# Side-chain substitutions in a minibinder against a DUF4388 domain-containing protein

A phenylalanine on a β-strand of the target, a DUF4388 domain-containing protein from unclassified Nitrospirota, offers a binder both a backbone to pair with and a ring to lean against. The starting design, an 88-residue minibinder, lays its second strand alongside it and covers the neighbouring surface with a loop and its third helix. All structures and outcomes here are computed rather than measured, so real binding may differ.

Target sequence, possibly a single domain of the protein: MARIRSFADVLRELHEAKKSGQLFVLVLESSEDLIRIYLKNGEIYYVSYGSATGQDALDIVEYYTFDNATFVEGSTPPAGVVASNFQTEKFISLMAKADKKVRVP

Starting binder: MPRRLRALYDAASPEEQEQLRAFLDGLVLRSLDDGRKVFFLGFFAVRLEDESEDEYEERIIRNARVLARAAFPGRTRELFDRLFARLD

A model of the two together, with the target as the first chain:
Amino acid sequence: MARIRSFADVLRELHEAKKSGQLFVLVLESSEDLIRIYLKNGEIYYVSYGSATGQDALDIVEYYTFDNATFVEGSTPPAGVVASNFQTEKFISLMAKADKKVRVP
Amino acid sequence: MPRRLRALYDAASPEEQEQLRAFLDGLVLRSLDDGRKVFFLGFFAVRLEDESEDEYEERIIRNARVLARAAFPGRTRELFDRLFARLD
């Protein structure tokens, strides 16, 4: 059962398949909060982590170690949230560098 | 599969087994309430160097519970809540 995939590979797959929905991500550094990443046609347009949103959320989580994740197709953020202009491919590349540090058994 | 999750799976009904396997294996699952597709992305985390087998299993179980509750409303959420409650 246990399949090891890097988070960058997962995000790249969603990006290339132009999926729309919400990605929930857990991190090792905290058990209290989820990272929420919203995609529209494969492009990231909103991110939150606890009370942090947008670039503030990304600034916090770029140093974290991503654990398990799930994706729900069709989910949208709460009404009234402000979409951000993310560079999805740059974020994937950043995560790929972080994922290189995950030890493989 | 962690031992406690395997035991939970083996004791579950066929419907519960199908949902749990799809969730843990990163397969496409349809919500019981609205047919919405949920893509359970496989685990990319590995057992940490200083993590005991019991600690690893507890982390994976905790993660599964949190992600299932985040991903599903309604009847599907209730199904997973009942399943994971058996581990309490």

Each mutant alters the working design, meaning the best binder so far, and is compared with it.

## Ala45Thr, Leu48Glu and Asn63Phe

With Ala45Thr, Leu48Glu and Asn63Phe, computed binding goes down sharply. In the starting binder, Ala45 grazes target Asp67, Leu48 lies against target Leu28, and Asn63 on helix 3 hydrogen-bonds to target Asp67 and Asn68. The mutant cannot be placed reliably on the target. A phenyl ring cannot make those hydrogen bonds, and glutamate is a poor partner for leucine, but the effects cannot be separated.

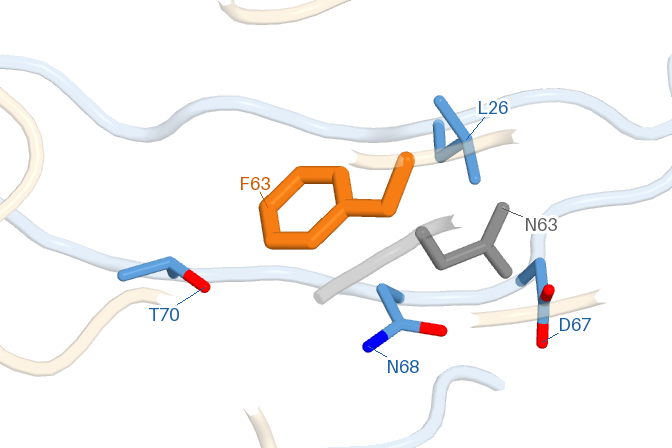
Asn63Phe, with the old side chain in gray, the new one in orange, and target Leu26, Asp67, Asn68 and Thr70 in blue. Dashes in these pictures mark polar contacts in a single prediction; the text counts only contacts that most of the models share.

## Val66Ile

Val66Ile leaves predicted binding about the same. On helix 3, the valine touches target Leu26 and Leu34, whereas isoleucine keeps only Leu26. The extra carbon appears to add nothing, and valine stays.

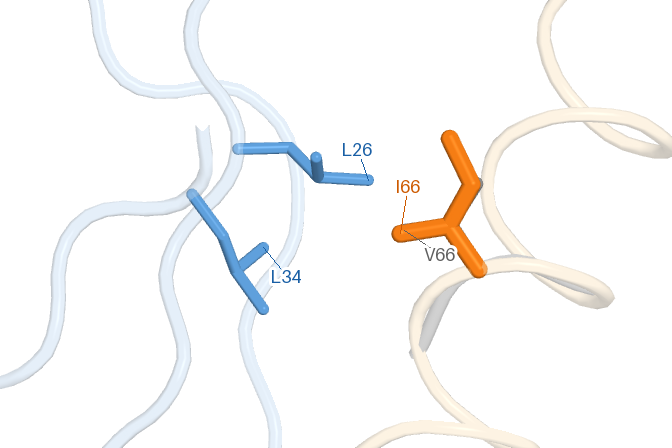
Val66Ile beside target Leu26 and Leu34.

## Ala45Ser

The Ala45Ser mutant is predicted to bind more weakly. Where the loop alanine grazes target Asp67, serine brushes target Ala2, Asp67, Asn68 and Arg103 without settling against any. Binder Leu41 also loses target Val10, and binder Val46 loses target Ile4, suggesting that the hydroxyl shifts the loop at the expense of hydrophobic packing.

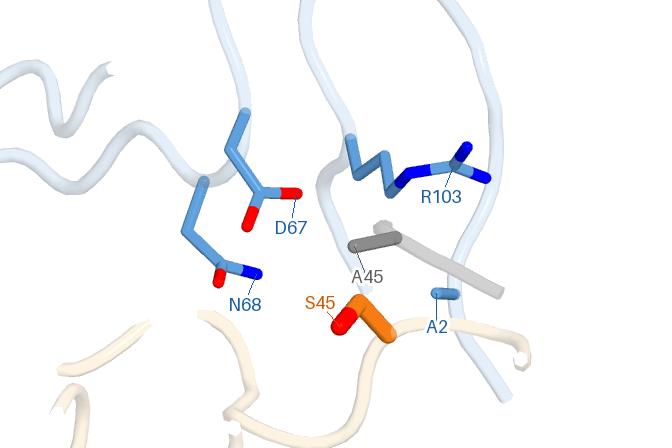
Ala45Ser near target Ala2, Asp67, Asn68 and Arg103, with the old binder superposed on the new pose.

## Leu67Gln

Leu67Gln makes the modelled interface deteriorate severely. This helix 3 leucine sits among target Phe24, Leu26, Asn68, Ala69 and Thr70, and with glutamine no convincing complex emerges. The side chains are similar in size, so the likely problem is burying a polar amide against the target's phenylalanine and leucine.

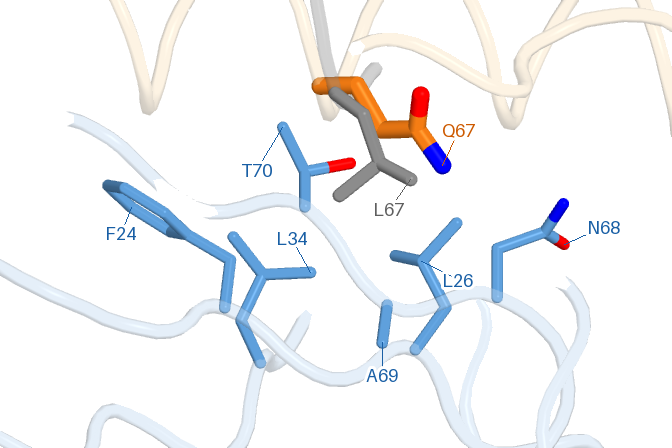
Leu67Gln among target Phe24, Leu26, Asn68, Ala69 and Thr70.

## Val46Arg

Computed binding holds roughly steady with Val46Arg. The loop valine rests against target Ile4 and Arg103, which arginine only skims, and binder Phe39 loses its backbone hydrogen bond to target Thr70. The contacts do not explain why these losses cost so little. The starting binder remains the working design.

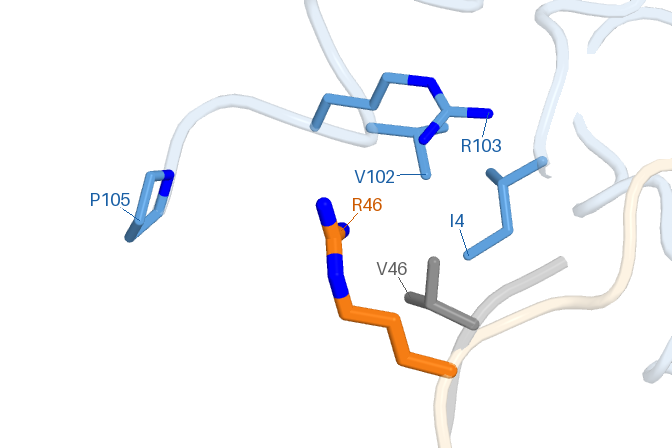
Val46Arg near target Ile4, Val102, Arg103 and Pro105.

## Leu27Gly, Phe39Tyr and Val46Phe

With Leu27Gly, Phe39Tyr and Val46Phe, the modelled interface improves. On strand 2, binder Tyr39 keeps the backbone pairing and packing with target Phe71. It also hydrogen-bonds to target Lys19 and lies against Glu73, although the backbone bond to target Thr70 goes. A hydroxyl plausibly suits a ring so close to charged side chains.

In the binder loop, Phe46 keeps target Ile4 but not Arg103, and Phe44 picks up target Asn68. Binder position 27, on strand 1, has no lasting target contact before or after. No substitution can be credited alone, and all three enter the working design.

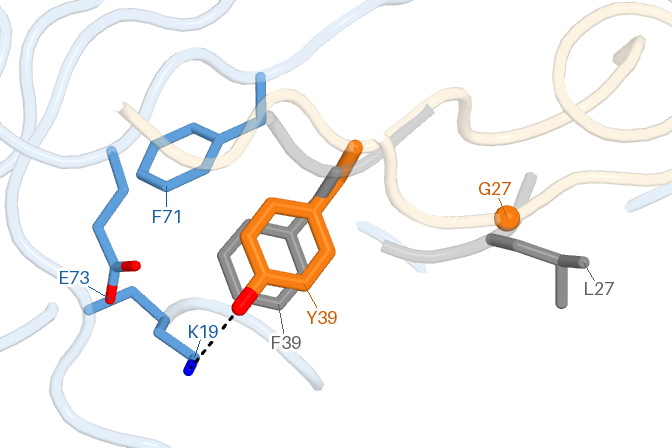
Phe39Tyr and Leu27Gly, shown with target Lys19, Phe71 and Glu73.

## Arg36Tyr, Arg62Gln and Leu67Asn

The mutant carrying Arg36Tyr, Arg62Gln and Leu67Asn is predicted to bind far more weakly. Beforehand, binder Arg36 only skims target residues 72 to 75, and binder Arg62 leans on target Ser31. Afterwards there is no dependable binding geometry. As with glutamine, an amide facing target Phe24 and Leu26 could be enough to explain this, though the other substitutions may contribute.

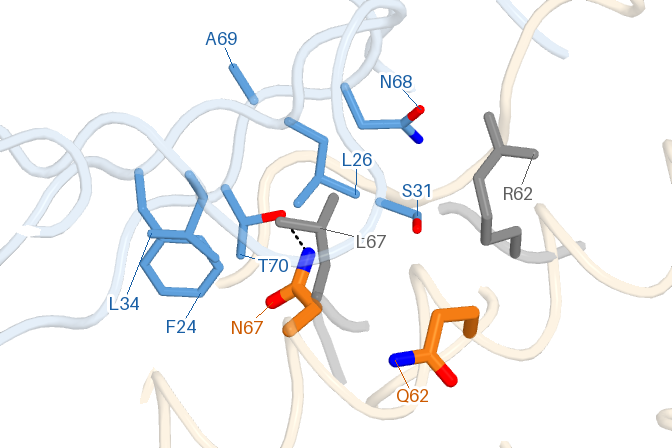
Leu67Asn and Arg62Gln with target Phe24, Leu26, Ser31 and their neighbours.

## Val38Ala, Tyr56Leu and Leu67Asp

Combining Val38Ala, Tyr56Leu and Leu67Asp sends computed binding steeply down, and the binder's placement becomes uncertain. Alanine shortens the strand 2 side chain that meets target Val72, while binder Tyr56 has no persistent target contact to lose. Aspartate is the chief suspect, since it would put a charge where leucine covers a hydrophobic patch.

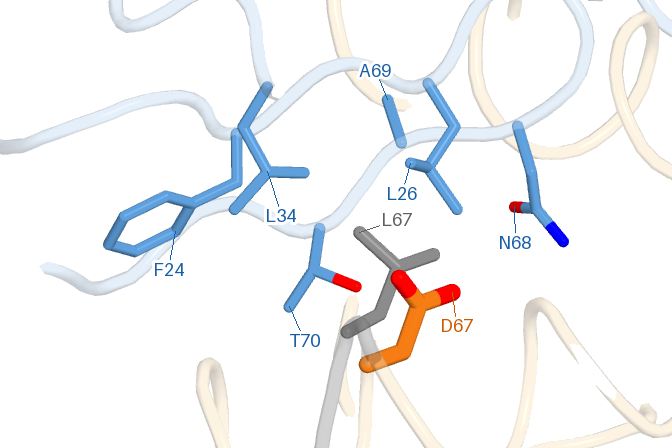
Leu67Asp near target Phe24, Leu26 and Thr70, with the mutant superposed on the earlier pose.

## Phe40Met, Asn63Thr and Leu67Val

Under Phe40Met, Asn63Thr and Leu67Val, the modelled interface deteriorates greatly. In the working design, Phe40 lies on target Thr70 and Asn63 hydrogen-bonds to target Asp67, but the mutant gives no trustworthy complex to compare. Valine is hydrophobic, yet may be too short to fill the place of binder Leu67. Both valine and threonine are also β-branched, which helices tend to disfavor. Any of the three could be responsible.

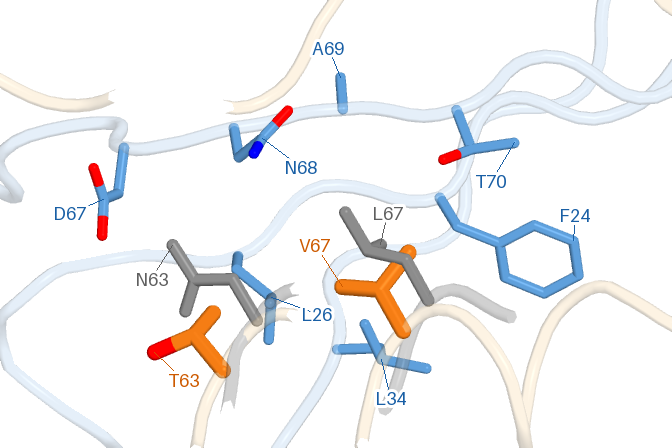
Leu67Val and Asn63Thr superposed on the earlier pose, near target Phe24, Leu26, Asp67 and Asn68.

## Leu41Phe

The Leu41Phe mutant is predicted to bind more tightly. Just beyond strand 2, the leucine touches target Val10, Ala69 and Thr70. Phenylalanine keeps these and reaches target Arg5, Leu14 and Phe71, while giving up a backbone hydrogen bond with Ala69. The larger ring seems to fill the space between the target's helix and strand more completely.

Binder Tyr39 also regains its backbone bond to target Thr70, and binder Ala45 settles against target Asp67. Phe41 joins the working design.

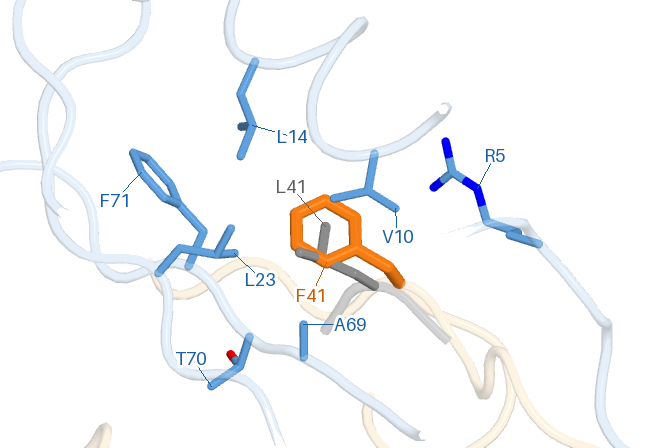
Leu41Phe among target Arg5, Val10, Leu14, Ala69 and Phe71.

## Val66Ile in the Phe41 background

In this setting, Val66Ile leaves computed binding essentially unchanged. Both side chains now touch target Leu26 and Leu34, while binder Arg59 loses its packing against target Asp67. Either aliphatic residue seems acceptable, and the working design keeps valine.

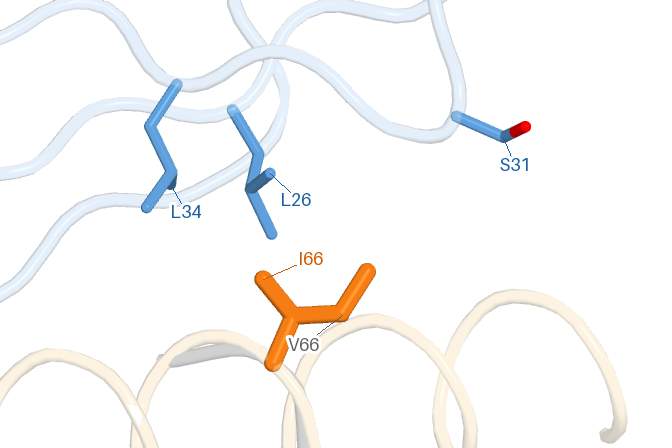
Val66Ile with target Leu26, Ser31 and Leu34.

## Phe41Tyr, Tyr56Lys and Arg59Tyr

Phe41Tyr, Tyr56Lys and Arg59Tyr together bring computed binding down a long way. Binder Tyr41 recovers the backbone bond with target Ala69 but loses target Arg5, Leu14 and Thr70, perhaps because its hydroxyl fits poorly in a hydrophobic recess. On helix 3, Tyr59 replaces the salt bridge to target Asp67 with a hydrogen bond, and position 56 still has no stable target contact. The binder loop gains target Ala2 and Leu28 through Phe43 and Arg47, but its Phe46 leaves target Ile4. The penalty may well be shared.

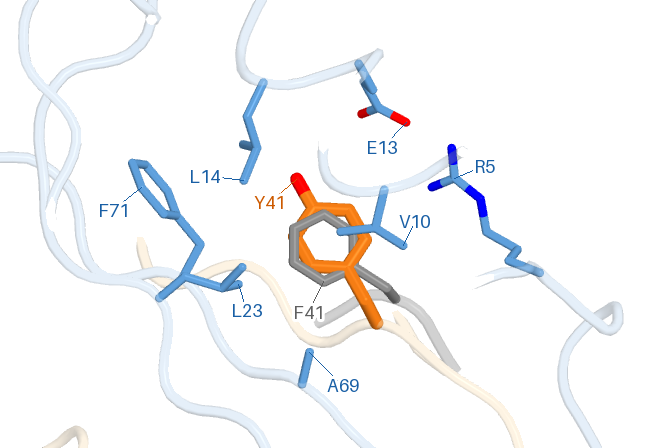
Phe41Tyr among target Arg5, Val10, Glu13, Leu14 and Phe71.

## Val38Thr, Phe44His and Phe46Met

The modelled interface deteriorates with Val38Thr, Phe44His and Phe46Met. In the working design, loop residue Phe44 nestles between target Arg5 to Phe7, Val10 and Phe66 to Ala69, and its backbone pairs with Asp67. The smaller, more polar histidine makes only glancing contacts. Binder Thr38 loosens from target Val72, and Met46 keeps target Pro105 but loses Ile4 and Arg103. New contacts between binder Arg36 and target Glu73 do not compensate. Losing Phe44 is the most conspicuous change, though it is not isolated.

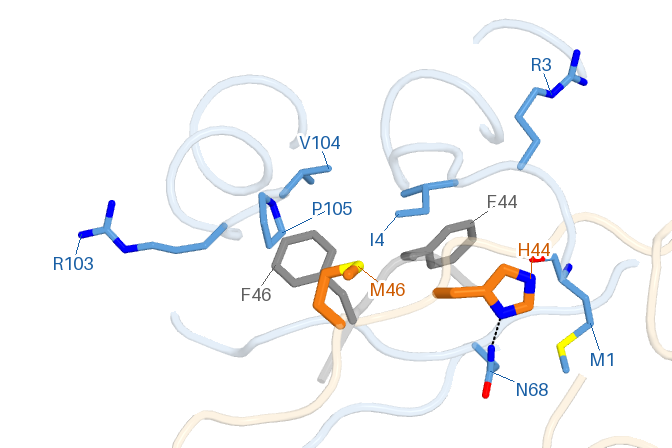
Phe44His and Phe46Met near target Met1, Ile4, Asn68, Arg103 and Pro105.

## Phe46Tyr

Phe46Tyr makes little difference to predicted binding. The ring stays on target Ile4 and exchanges target Arg103 and Pro105 for Val104. Taken with the earlier arginine, this suggests a permissive position beside the target's chain ends. Phenylalanine is retained.

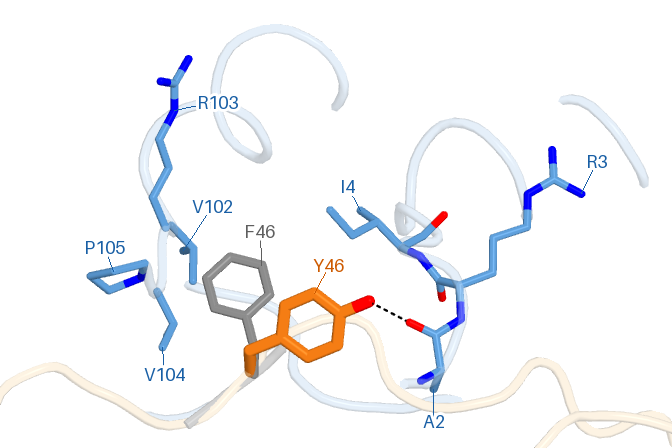
Phe46Tyr beside target Ile4, Arg103, Val104 and Pro105.

## Lys37Met, Phe41Ala and Val66Asp

With Lys37Met, Phe41Ala and Val66Asp, the binder is predicted to bind more weakly. Its residue 37 loses the backbone pairing with target Glu73. Binder Ala41 retains only target Phe71, now with a backbone bond, and Asp66 sets a charge against target Leu26 while losing Leu34. Binder Val38 leaves target Val72, and Tyr39 loses its hydrogen bonds to target Lys19 and Thr70. New contacts, such as binder Phe23 on target Thr70, suggest a shifted pose that cannot be pinned on one substitution.

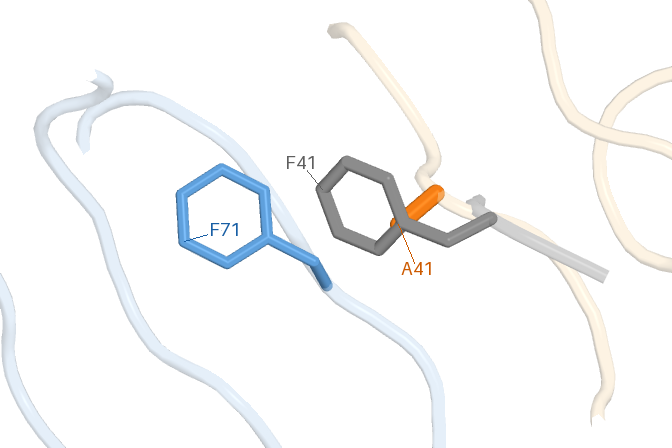
Phe41Ala beside target Phe71, with the old binder superposed on the new pose.

## Asn63Tyr

Asn63Tyr takes computed binding down. The asparagine touches target Leu26 and hydrogen-bonds to Asp67. Tyrosine lies against target Leu26, Ser31 and Asp67, but bonds to the backbone of target Val27 instead. Meanwhile, binder Tyr39, Phe46 and Leu67 lose their contacts with target Thr70, Ile4 and Ala69, respectively. The bulky ring probably makes room for itself by disturbing the wider fit.

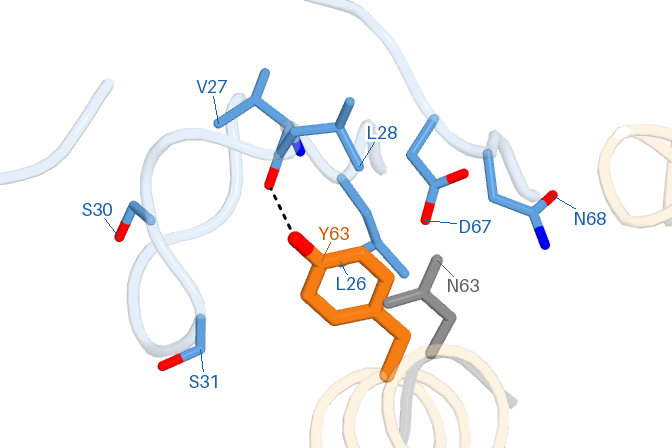
Asn63Tyr with target Leu26, Val27, Ser31 and Asp67.

## Phe43His, Ala45Gln and Arg59Tyr

When Phe43His, Ala45Gln and Arg59Tyr are combined, the modelled interface deteriorates. Binder His43 still meets target Asn68, but Gln45 abandons backbone pairing with target Asp67 for hydrogen bonds to the backbone of target Phe66 and Arg103. Binder Tyr59 again offers a hydrogen bond in place of the salt bridge. Binder Leu48 and Leu67 also lose target Leu28 and Ala69, respectively. The new polar contacts apparently do not repay those they displace.

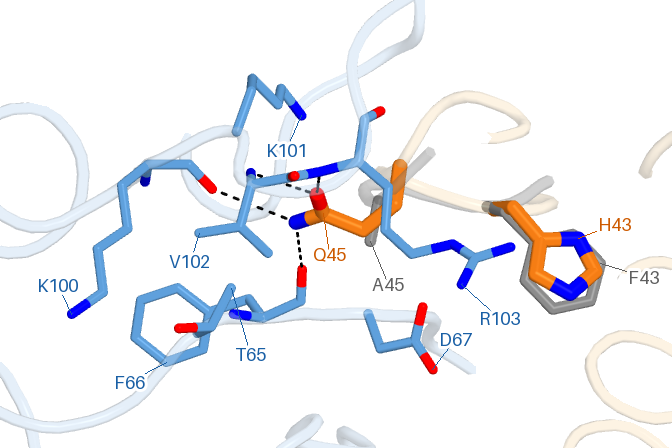
Ala45Gln and Phe43His near target Phe66, Asp67 and Arg103.

## Phe43Glu

The Phe43Glu mutant is predicted to bind more weakly. The loop phenylalanine rests on target Asn68, which glutamate scarcely reaches. Binder Asn63 picks up that residue, but binder Ala45 loses its packing against target Asp67, and Tyr39 its backbone bond to target Thr70. Lost ring packing and repulsion from target Asp67 are both plausible causes.

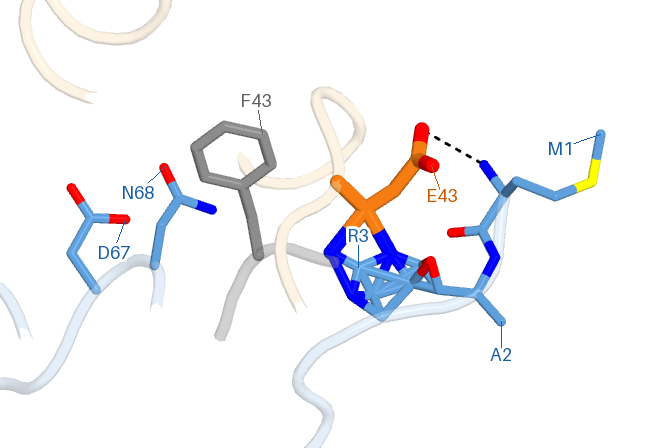
Phe43Glu near target Met1, Ala2, Arg3, Asp67 and Asn68.

## The design with Leu27Gly, Phe39Tyr, Leu41Phe and Val46Phe

The best design overall carries Leu27Gly, Phe39Tyr, Leu41Phe and Val46Phe. Its interface is modelled with confidence, and it is predicted to bind far more tightly than the starting binder.

Final binder: MPRRLRALYDAASPEEQEQLRAFLDGGVLRSLDDGRKVYFFGFFAFRLEDESEDEYEERIIRNARVLARAAFPGRTRELFDRLFARLD

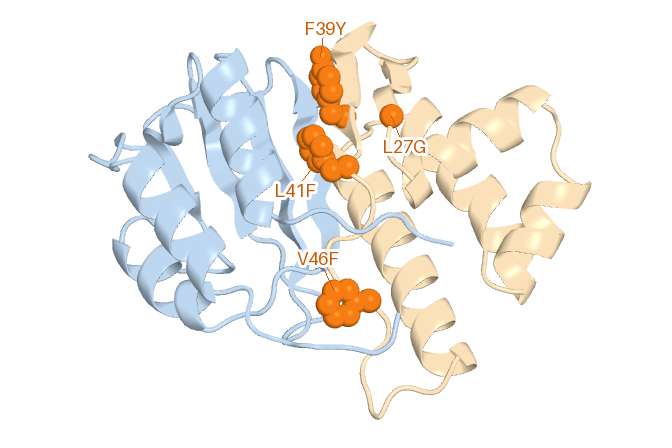
The whole final complex, with the target in pale blue, the binder in pale orange and the substituted side chains as orange spheres.

## What this target wants from a binder

The predictions favor a binder strand whose residues 37 and 39 pair with the backbone of target Glu73 and Phe71, followed by an aromatic loop. Phenylalanine at binder position 41, reaching target Val10 and Leu14, is the only gain traced to a single substitution. Phenylalanine is also favored at 43 and probably at 44. Tyrosine at 39 adds a hydrogen bond to target Lys19, although its benefit is seen only in combination.

On helix 3, the predictions favor leucine at 67 over target Phe24 and Leu26, with asparagine at 63 and probably arginine at 59 engaging target Asp67. Binder position 45 does best as alanine among the residues tried, whereas 46 is tolerant and 66 accepts valine or isoleucine.

The clearest things to avoid in the binder are a polar side chain at 67, a bulky ring at 63, serine at 45 and glutamate at 43. Added hydrogen bonds bring no predicted advantage here when they come at the cost of hydrophobic packing across the interface.